User: The target is a MaoC-like domain-containing protein from Actinomycetes.

Target sequence: MTYAAAPGASTRTPEFEVNAPVPPFVRPAGLEAWNRYAAVNDEFVGIHMDDEAGQAAGYPGAIGMGNLVWGWLHCMVEDWLGDRGRLEHLECRFRVPALKGDEITCGGVVSGREVRADGTTVLELDLWAEKQTGERLTSAKGRVELSG

Starting minibinder: KRFTVEAEHRGPNGDSVRIQLIIDLDTRDASLTLDRLSKKPLTFPEQDVIAKPDDDDDDDELRVRIELFEDDRGNLRIFDKYYLNGEEIPFPNQ

Modelled complex:
Amino acid sequence: MTYAAAPGASTRTPEFEVNAPVPPFVRPAGLEAWNRYAAVNDEFVGIHMDDEAGQAAGYPGAIGMGNLVWGWLHCMVEDWLGDRGRLEHLECRFRVPALKGDEITCGGVVSGREVRADGTTVLELDLWAEKQTGERLTSAKGRVELSG
Amino acid sequence: KRFTVEAEHRGPNGDSVRIQLIIDLDTRDASLTLDRLSKKPLTFPEQDVIAKPDDDDDDDELRVRIELFEDDRGNLRIFDKYYLNGEEIPFPNQ
Repeated sequence: MTYAAAPGASTRTPEFEVNAPVPPFVRPAGLEAWNRYAAVNDEFVGIHMDDEAGQAAGYPGAIGMGNLVWGWLHCMVEDWLGDRGRLEHLECRFRVPALKGDEITCGGVVSGREVRADGTTVLELDLWAEKQTGERLTSAKGRVELSG
Repeated sequence: KRFTVEAEHRGPNGDSVRIQLIIDLDTRDASLTLDRLSKKPLTFPEQDVIAKPDDDDDDDELRVRIELFEDDRGNLRIFDKYYLNGEEIPFPNQ
């Protein structure tokens, strides 16, 4: 009888099985979050800070940053994984912006699981960010290499 | 008008981080893709990338200045600026 499974790399925990959810990650949209992001990223653009600028650009008011949501999705996956894996691919499509007062829920689900020839377990993820209304701001796909 | 912007940083020992941005200025659709082959903290020093429209119907030029880094908790941060024909513009839907 032979058994060669390495810990971590071939774990069969329920949270890494197909259809398992990624724990949700909620953030409020508004000037506090957007000003913090602008200061870190040197992105002082009127449509993110000023309702009149947003309205002149065709929005109801000031809008959030897509790259902020990208960062939230990355953070959600990394928090979920801890030291048990590493995000190797994240592809985001930005559909609509957040407005002040929105509550943004990032979520995800394991959509695929396979083992590479070298024994490494890989997870495919479907990910998203949506407003409190159910409207989707961002859709994404991720790929995770589990440790081991 | 659609632009595809690609940038890559290769470190020693086969480490790599690659970014693809796809930006449609007419529809305001955009995508951002990260690919990394690295077990170390992400390093992507500032780069300037110049792109022309995917369809070559005009002379527009998009320049993207971009840098990525991870903080010590693994939170990914991006510095990015966009210039259409030399004039700074926001990222679509941002």

Reply: All structures and binding outcomes here are computed, not measured.

User: Binder L32 packs against target W70 and F94, and binder T33 against target E91. Does binding get worse or better with L32H and T33S?

Reply: Better, most likely, so this variant becomes the incumbent. H32 gives up target W70 but hydrogen-bonds to target N67, while S33 still touches E91. The binder's tail gains backbone bonds to target G66 and N67. These polar contacts may help, though neither substitution can be credited alone.

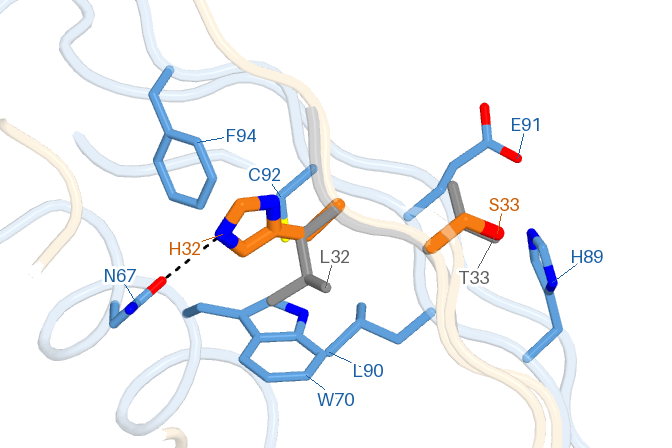
L32H and T33S (old side chains gray, new orange) beside target N67, W70, E91 and F94 (blue). Dashes in these pictures mark polar contacts in a single prediction; the text follows the consensus of the predictions, so the two can differ.

User: Binder A30 pairs its backbone with target F94, and binder Q94 rests on target E43 and V45. What happens to binding with A30P and Q94N?

Reply: It likely goes down. P30 keeps the pairing and packs against F94, but binder N94 hardly reaches the target, and binder R28 loses hydrogen bonds to target A57 and Y59. Either a rigid proline in the strand or the shorter terminal side chain could be responsible.

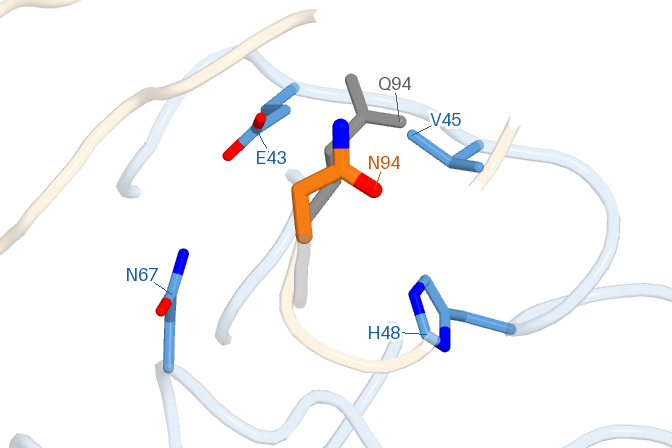
Q94N with target E43, V45, H48 and N67.

User: Binder K39, in a loop, forms a salt bridge with target E78 and hydrogen-bonds to target G82 and G85. How is the favourability of binding affected by K39T plus A30L, opposite target F94?

Reply: It is predicted to drop sharply. T39 retains only a contact with target R86, L30 presses against F94, and binder R28 loses contacts again. Threonine probably lacks the reach and charge to replace lysine, and leucine may crowd the strand.

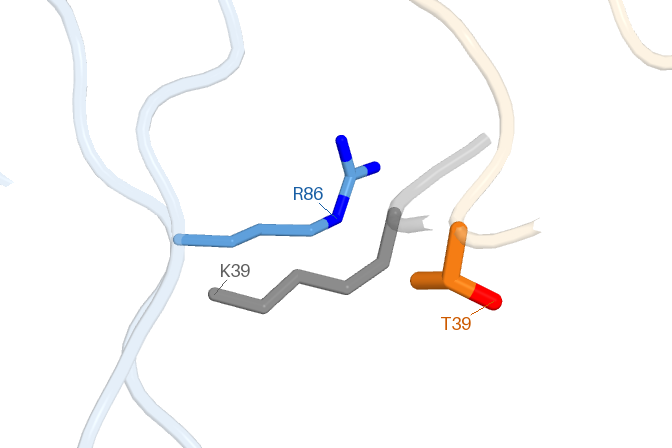
K39T near target R86, with the old binder laid onto the new pose.

User: Binder R77, in the sixth strand, leans on target V40. What happens when the binder carries R77K?

Reply: Binding probably improves, making this the incumbent. K77 has no steady target contact here, but binder R73 gains a salt bridge with target D79, and binder N75 a hydrogen bond to target H74. The benefit seems indirect: the slimmer side chain may let its neighbours settle.

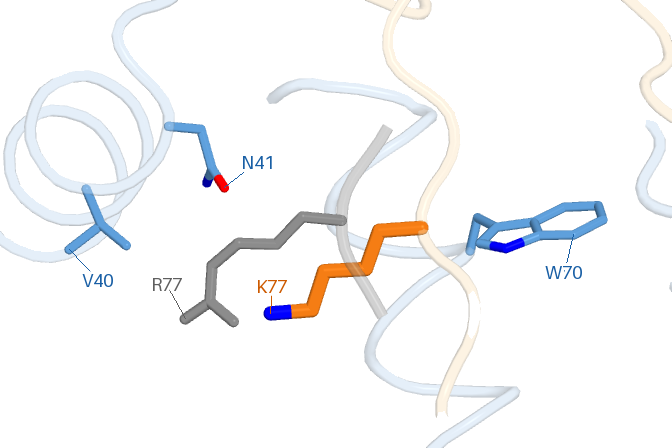
R77K with target V40, N41 and W70.

User: Binder G74 grazes target H74, while binder P92 touches target I63 and pairs with target G66. What would you expect G74Y and P92K to do to binding, if anything?

Reply: Probably weaken it greatly. Y74 reaches target H74 and E78, but K92 trades its partners for target V45. The binder shifts, losing the bridge to target D79. Added bulk at 74 or a floppier tail without proline could explain the move.

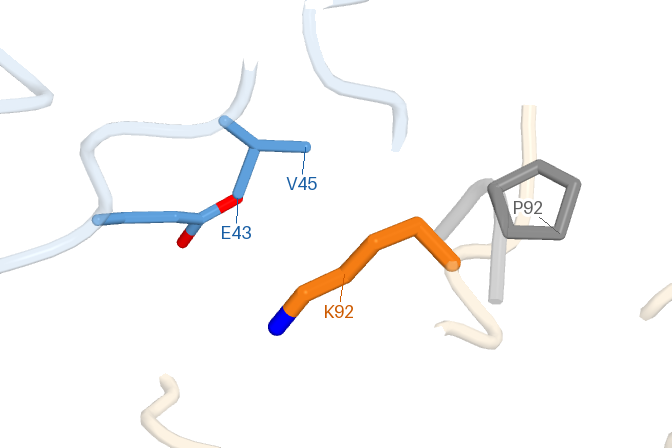
P92K near target E43 and V45, with the old binder laid onto the new pose.

User: Binder D35 bonds to target H89 and R143, and binder D80 hydrogen-bonds to target N67 near target E43. Does binding get worse or better with D35Y and D80L?

Reply: Much worse, most likely. Y35 keeps H89 but loses the R143 salt bridge, and leucine's side chain cannot hydrogen-bond to N67. These losses plausibly outweigh any relief from removing a negative charge beside E43.

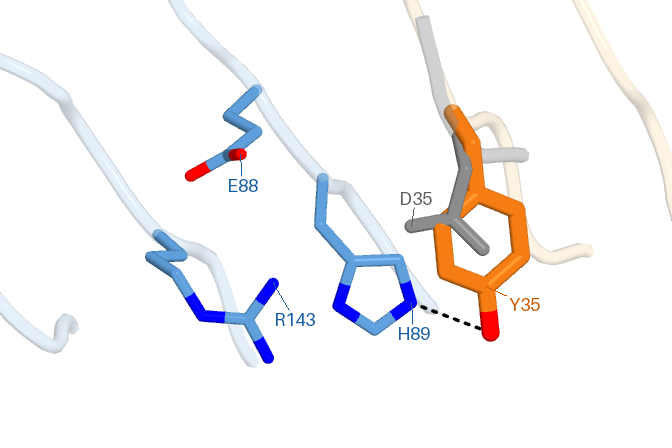
D35Y with target E88, H89 and R143.

User: Binder A30 meets target F94 through its backbone. What happens to binding with A30E alone?

Reply: It likely goes far down. E30 keeps that bond and packs against F94, while binder D29 and N75 lose contacts. Proline and leucine also add this packing in losing variants, which suggests the position needs a small side chain.

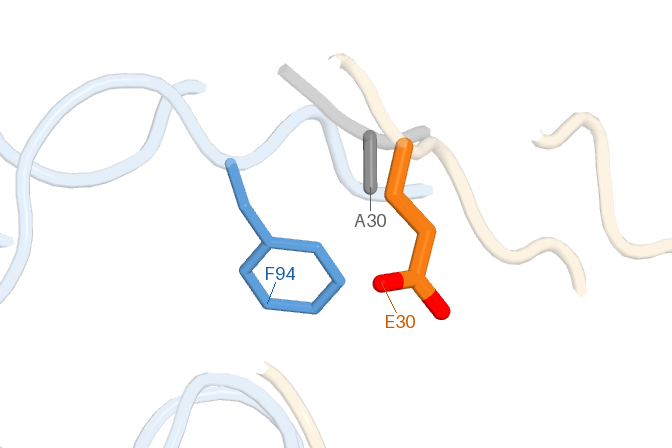
A30E beside target F94.

User: Binder N75 hydrogen-bonds to target H74 and touches target C75, and the backbone of binder L76 bonds to target W70. How do N75T and L76V affect the favourability of binding?

Reply: It is predicted to fall steeply. The variant cannot be placed reliably on the target, so no new contacts explain the result. Adjacent beta-branched side chains might fit poorly here, but that is conjecture.

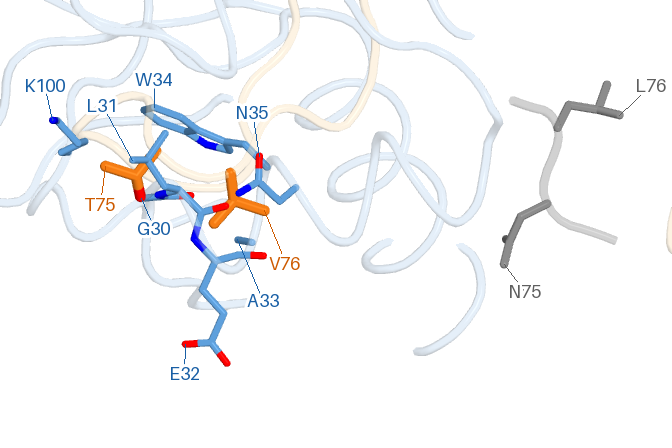
N75T and L76V laid onto the earlier design's pose, with target G30 through N35 and K100.

User: Binder S33 touches target E91, and binder N75 has that bond to target H74. What happens when the binder carries S33K and N75L?

Reply: Binding probably deteriorates. K33 touches E91 without forming a salt bridge, and L75 lies against target G71 and C75 without the hydrogen bond. Losing asparagine's polar group may matter, though the substitutions cannot be separated.

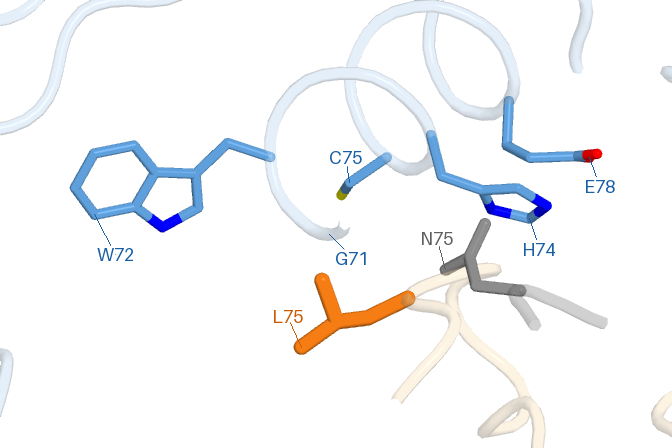
N75L with target G71, H74 and C75.

User: Binder S31 only brushes target C92, R93 and R95, as binder F91 does target I47 and H48. What would you expect S31W and F91Y to do to binding?

Reply: Probably weaken it. W31 hydrogen-bonds to target E91 and lies along R93, Y91 stays peripheral, and binder P92 leaves target I63. The contacts do not clearly explain the decline.

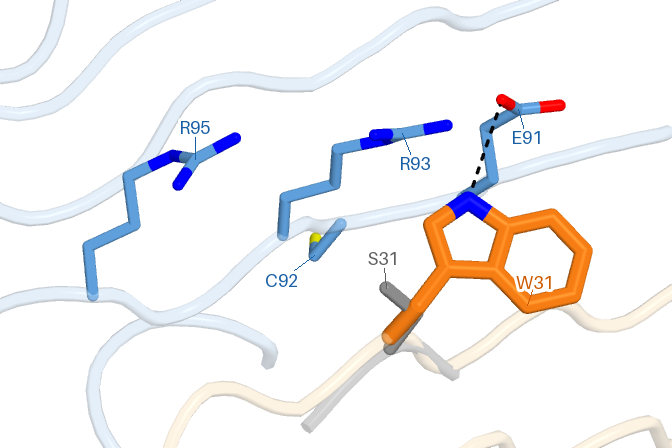
S31W with target E91, C92, R93 and R95.

User: Binder D29 forms a salt bridge with target R95, and binder S38 skims target R86. Does binding get worse or better with D29W and S38W?

Reply: Worse, most likely. W29 spreads over target F94, V96 and P97, while W38 adds little. The salt bridge disappears, as does binder A30's backbone bond to F94, so the new packing seems a poor trade for charge and strand pairing.

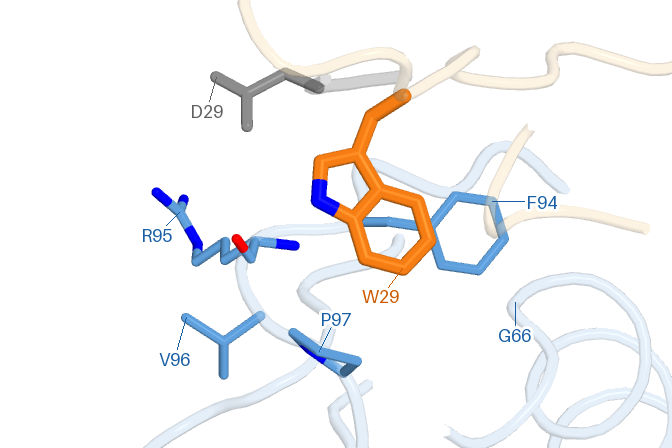
D29W with target F94, R95, V96 and P97.

User: Binder F79 rests on target N41, and binder Q94 on target V45. What happens to binding with F79N and Q94K?

Reply: It likely goes down a long way. N79 replaces aromatic packing with a hydrogen bond to N41's backbone. K94 takes over backbone bonds to target G66 and N67 from binder P92 and N93. The lost ring, the slipped tail or both may be costly.

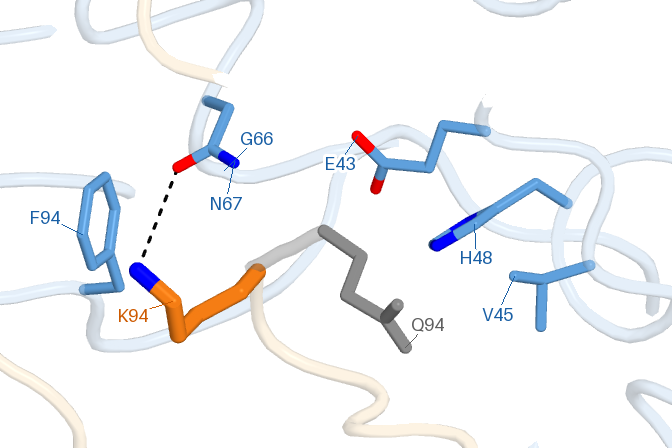
Q94K with target V45, G66 and N67.

User: Binder H32 now packs against target W70 and F94. Both it and binder D80, near target E43, hydrogen-bond to target N67. How do H32L and D80T affect the favourability of binding?

Reply: It is predicted to go up, and this becomes the incumbent. The restored L32 keeps the aromatic contacts, T80 keeps its N67 bond, and binder E67 and F69 reach target N41. Threonine may remove repulsion from E43 while preserving a bond that leucine at 80 cannot make. Neither substitution is isolated, but histidine at 32 appears dispensable.

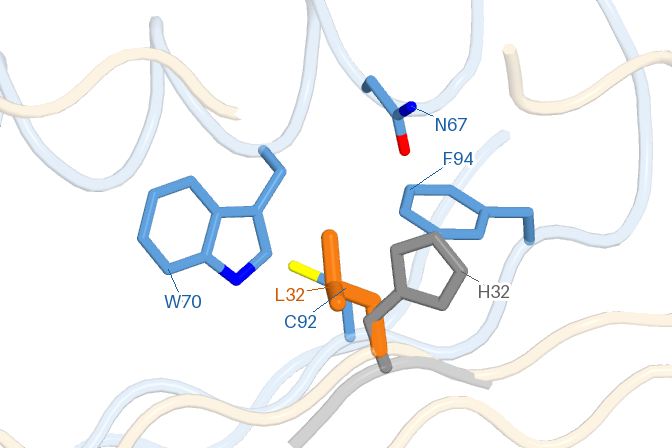
H32L with target N67, W70, C92 and F94.

User: Binder R28 hydrogen-bonds to target A57 and Y59, and binder F69 covers target V40 and N41. What happens when the binder carries R28Q and F69N?

Reply: Binding probably stays level, so the incumbent stands. Q28 and N69 scarcely touch the target, but binder K81 bonds to target D42 and binder P90 meets target V45. Those gains may compensate, or the lost contacts may contribute little.

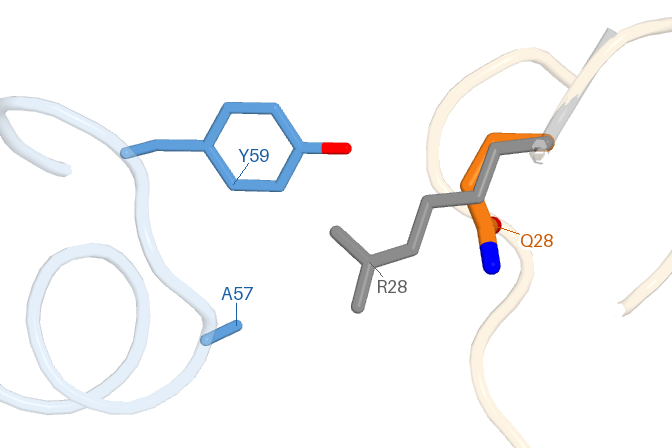
R28Q with target A57 and Y59.

User: Binder R73 bridges from a loop to target D79, and binder F91 grazes target I47 and H48. What would you expect R73N and F91Y to do to binding?

Reply: Probably nothing, and neither is kept. N73 has no lasting contact, Y91 remains marginal, and binder K39 gains a salt bridge with target E145. The D79 bridge seems replaceable.

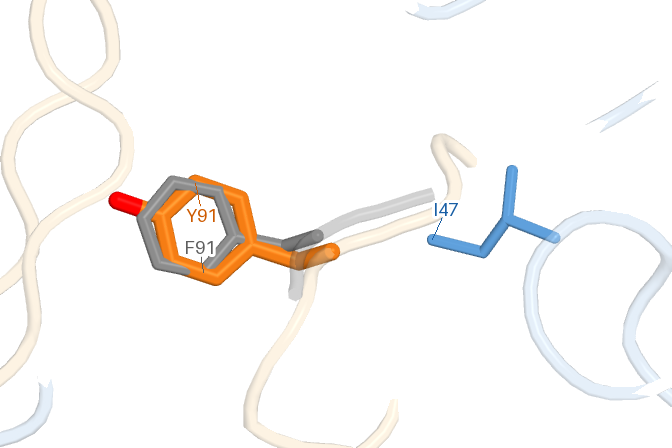
F91Y beside target I47.

User: Which design comes out best overall?

Reply: The incumbent carrying T33S, R77K and D80T, which is predicted to bind far better than the start: KRFTVEAEHRGPNGDSVRIQLIIDLDTRDASLSLDRLSKKPLTFPEQDVIAKPDDDDDDDELRVRIELFEDDRGNLKIFTKYYLNGEEIPFPNQ

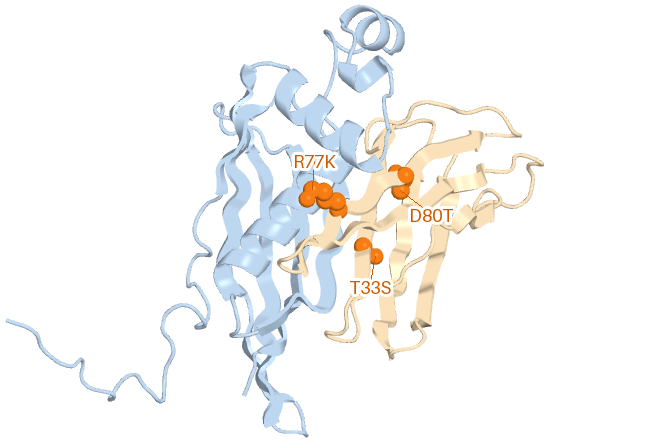
The final complex, target pale blue and binder pale orange, with side chains that differ from the start as orange spheres.

User: What does this target want from a binder?

Reply: The predictions favor a strand whose backbone at binder positions 30, 32, 34 and 36 pairs with target F94, C92, L90 and E88. Along it, they favor alanine at 30, leucines at 32 and 34 against target W70, and probably a small residue at 33. Aspartates at 29 and 35 complement target R95 and R143.

On the binder's sixth strand, the favored set is asparagine at 75, hydrophobic residues at 76 and 78 against target W70, lysine over arginine at 77, an aromatic ring at 79, and a neutral hydrogen-bonding residue at 80 for target N67. The tail seems best left intact, with binder N93 holding target G66 and N67, whereas binder R28, F69 and R73 appear replaceable.

The predictions argue most directly against glutamate at 30. Paired substitutions also caution against other enlargements at 29 through 31, against replacing 75 and 76, and against lysines at 92 or 94. Extra contact from a bulky residue does not by itself improve predicted binding.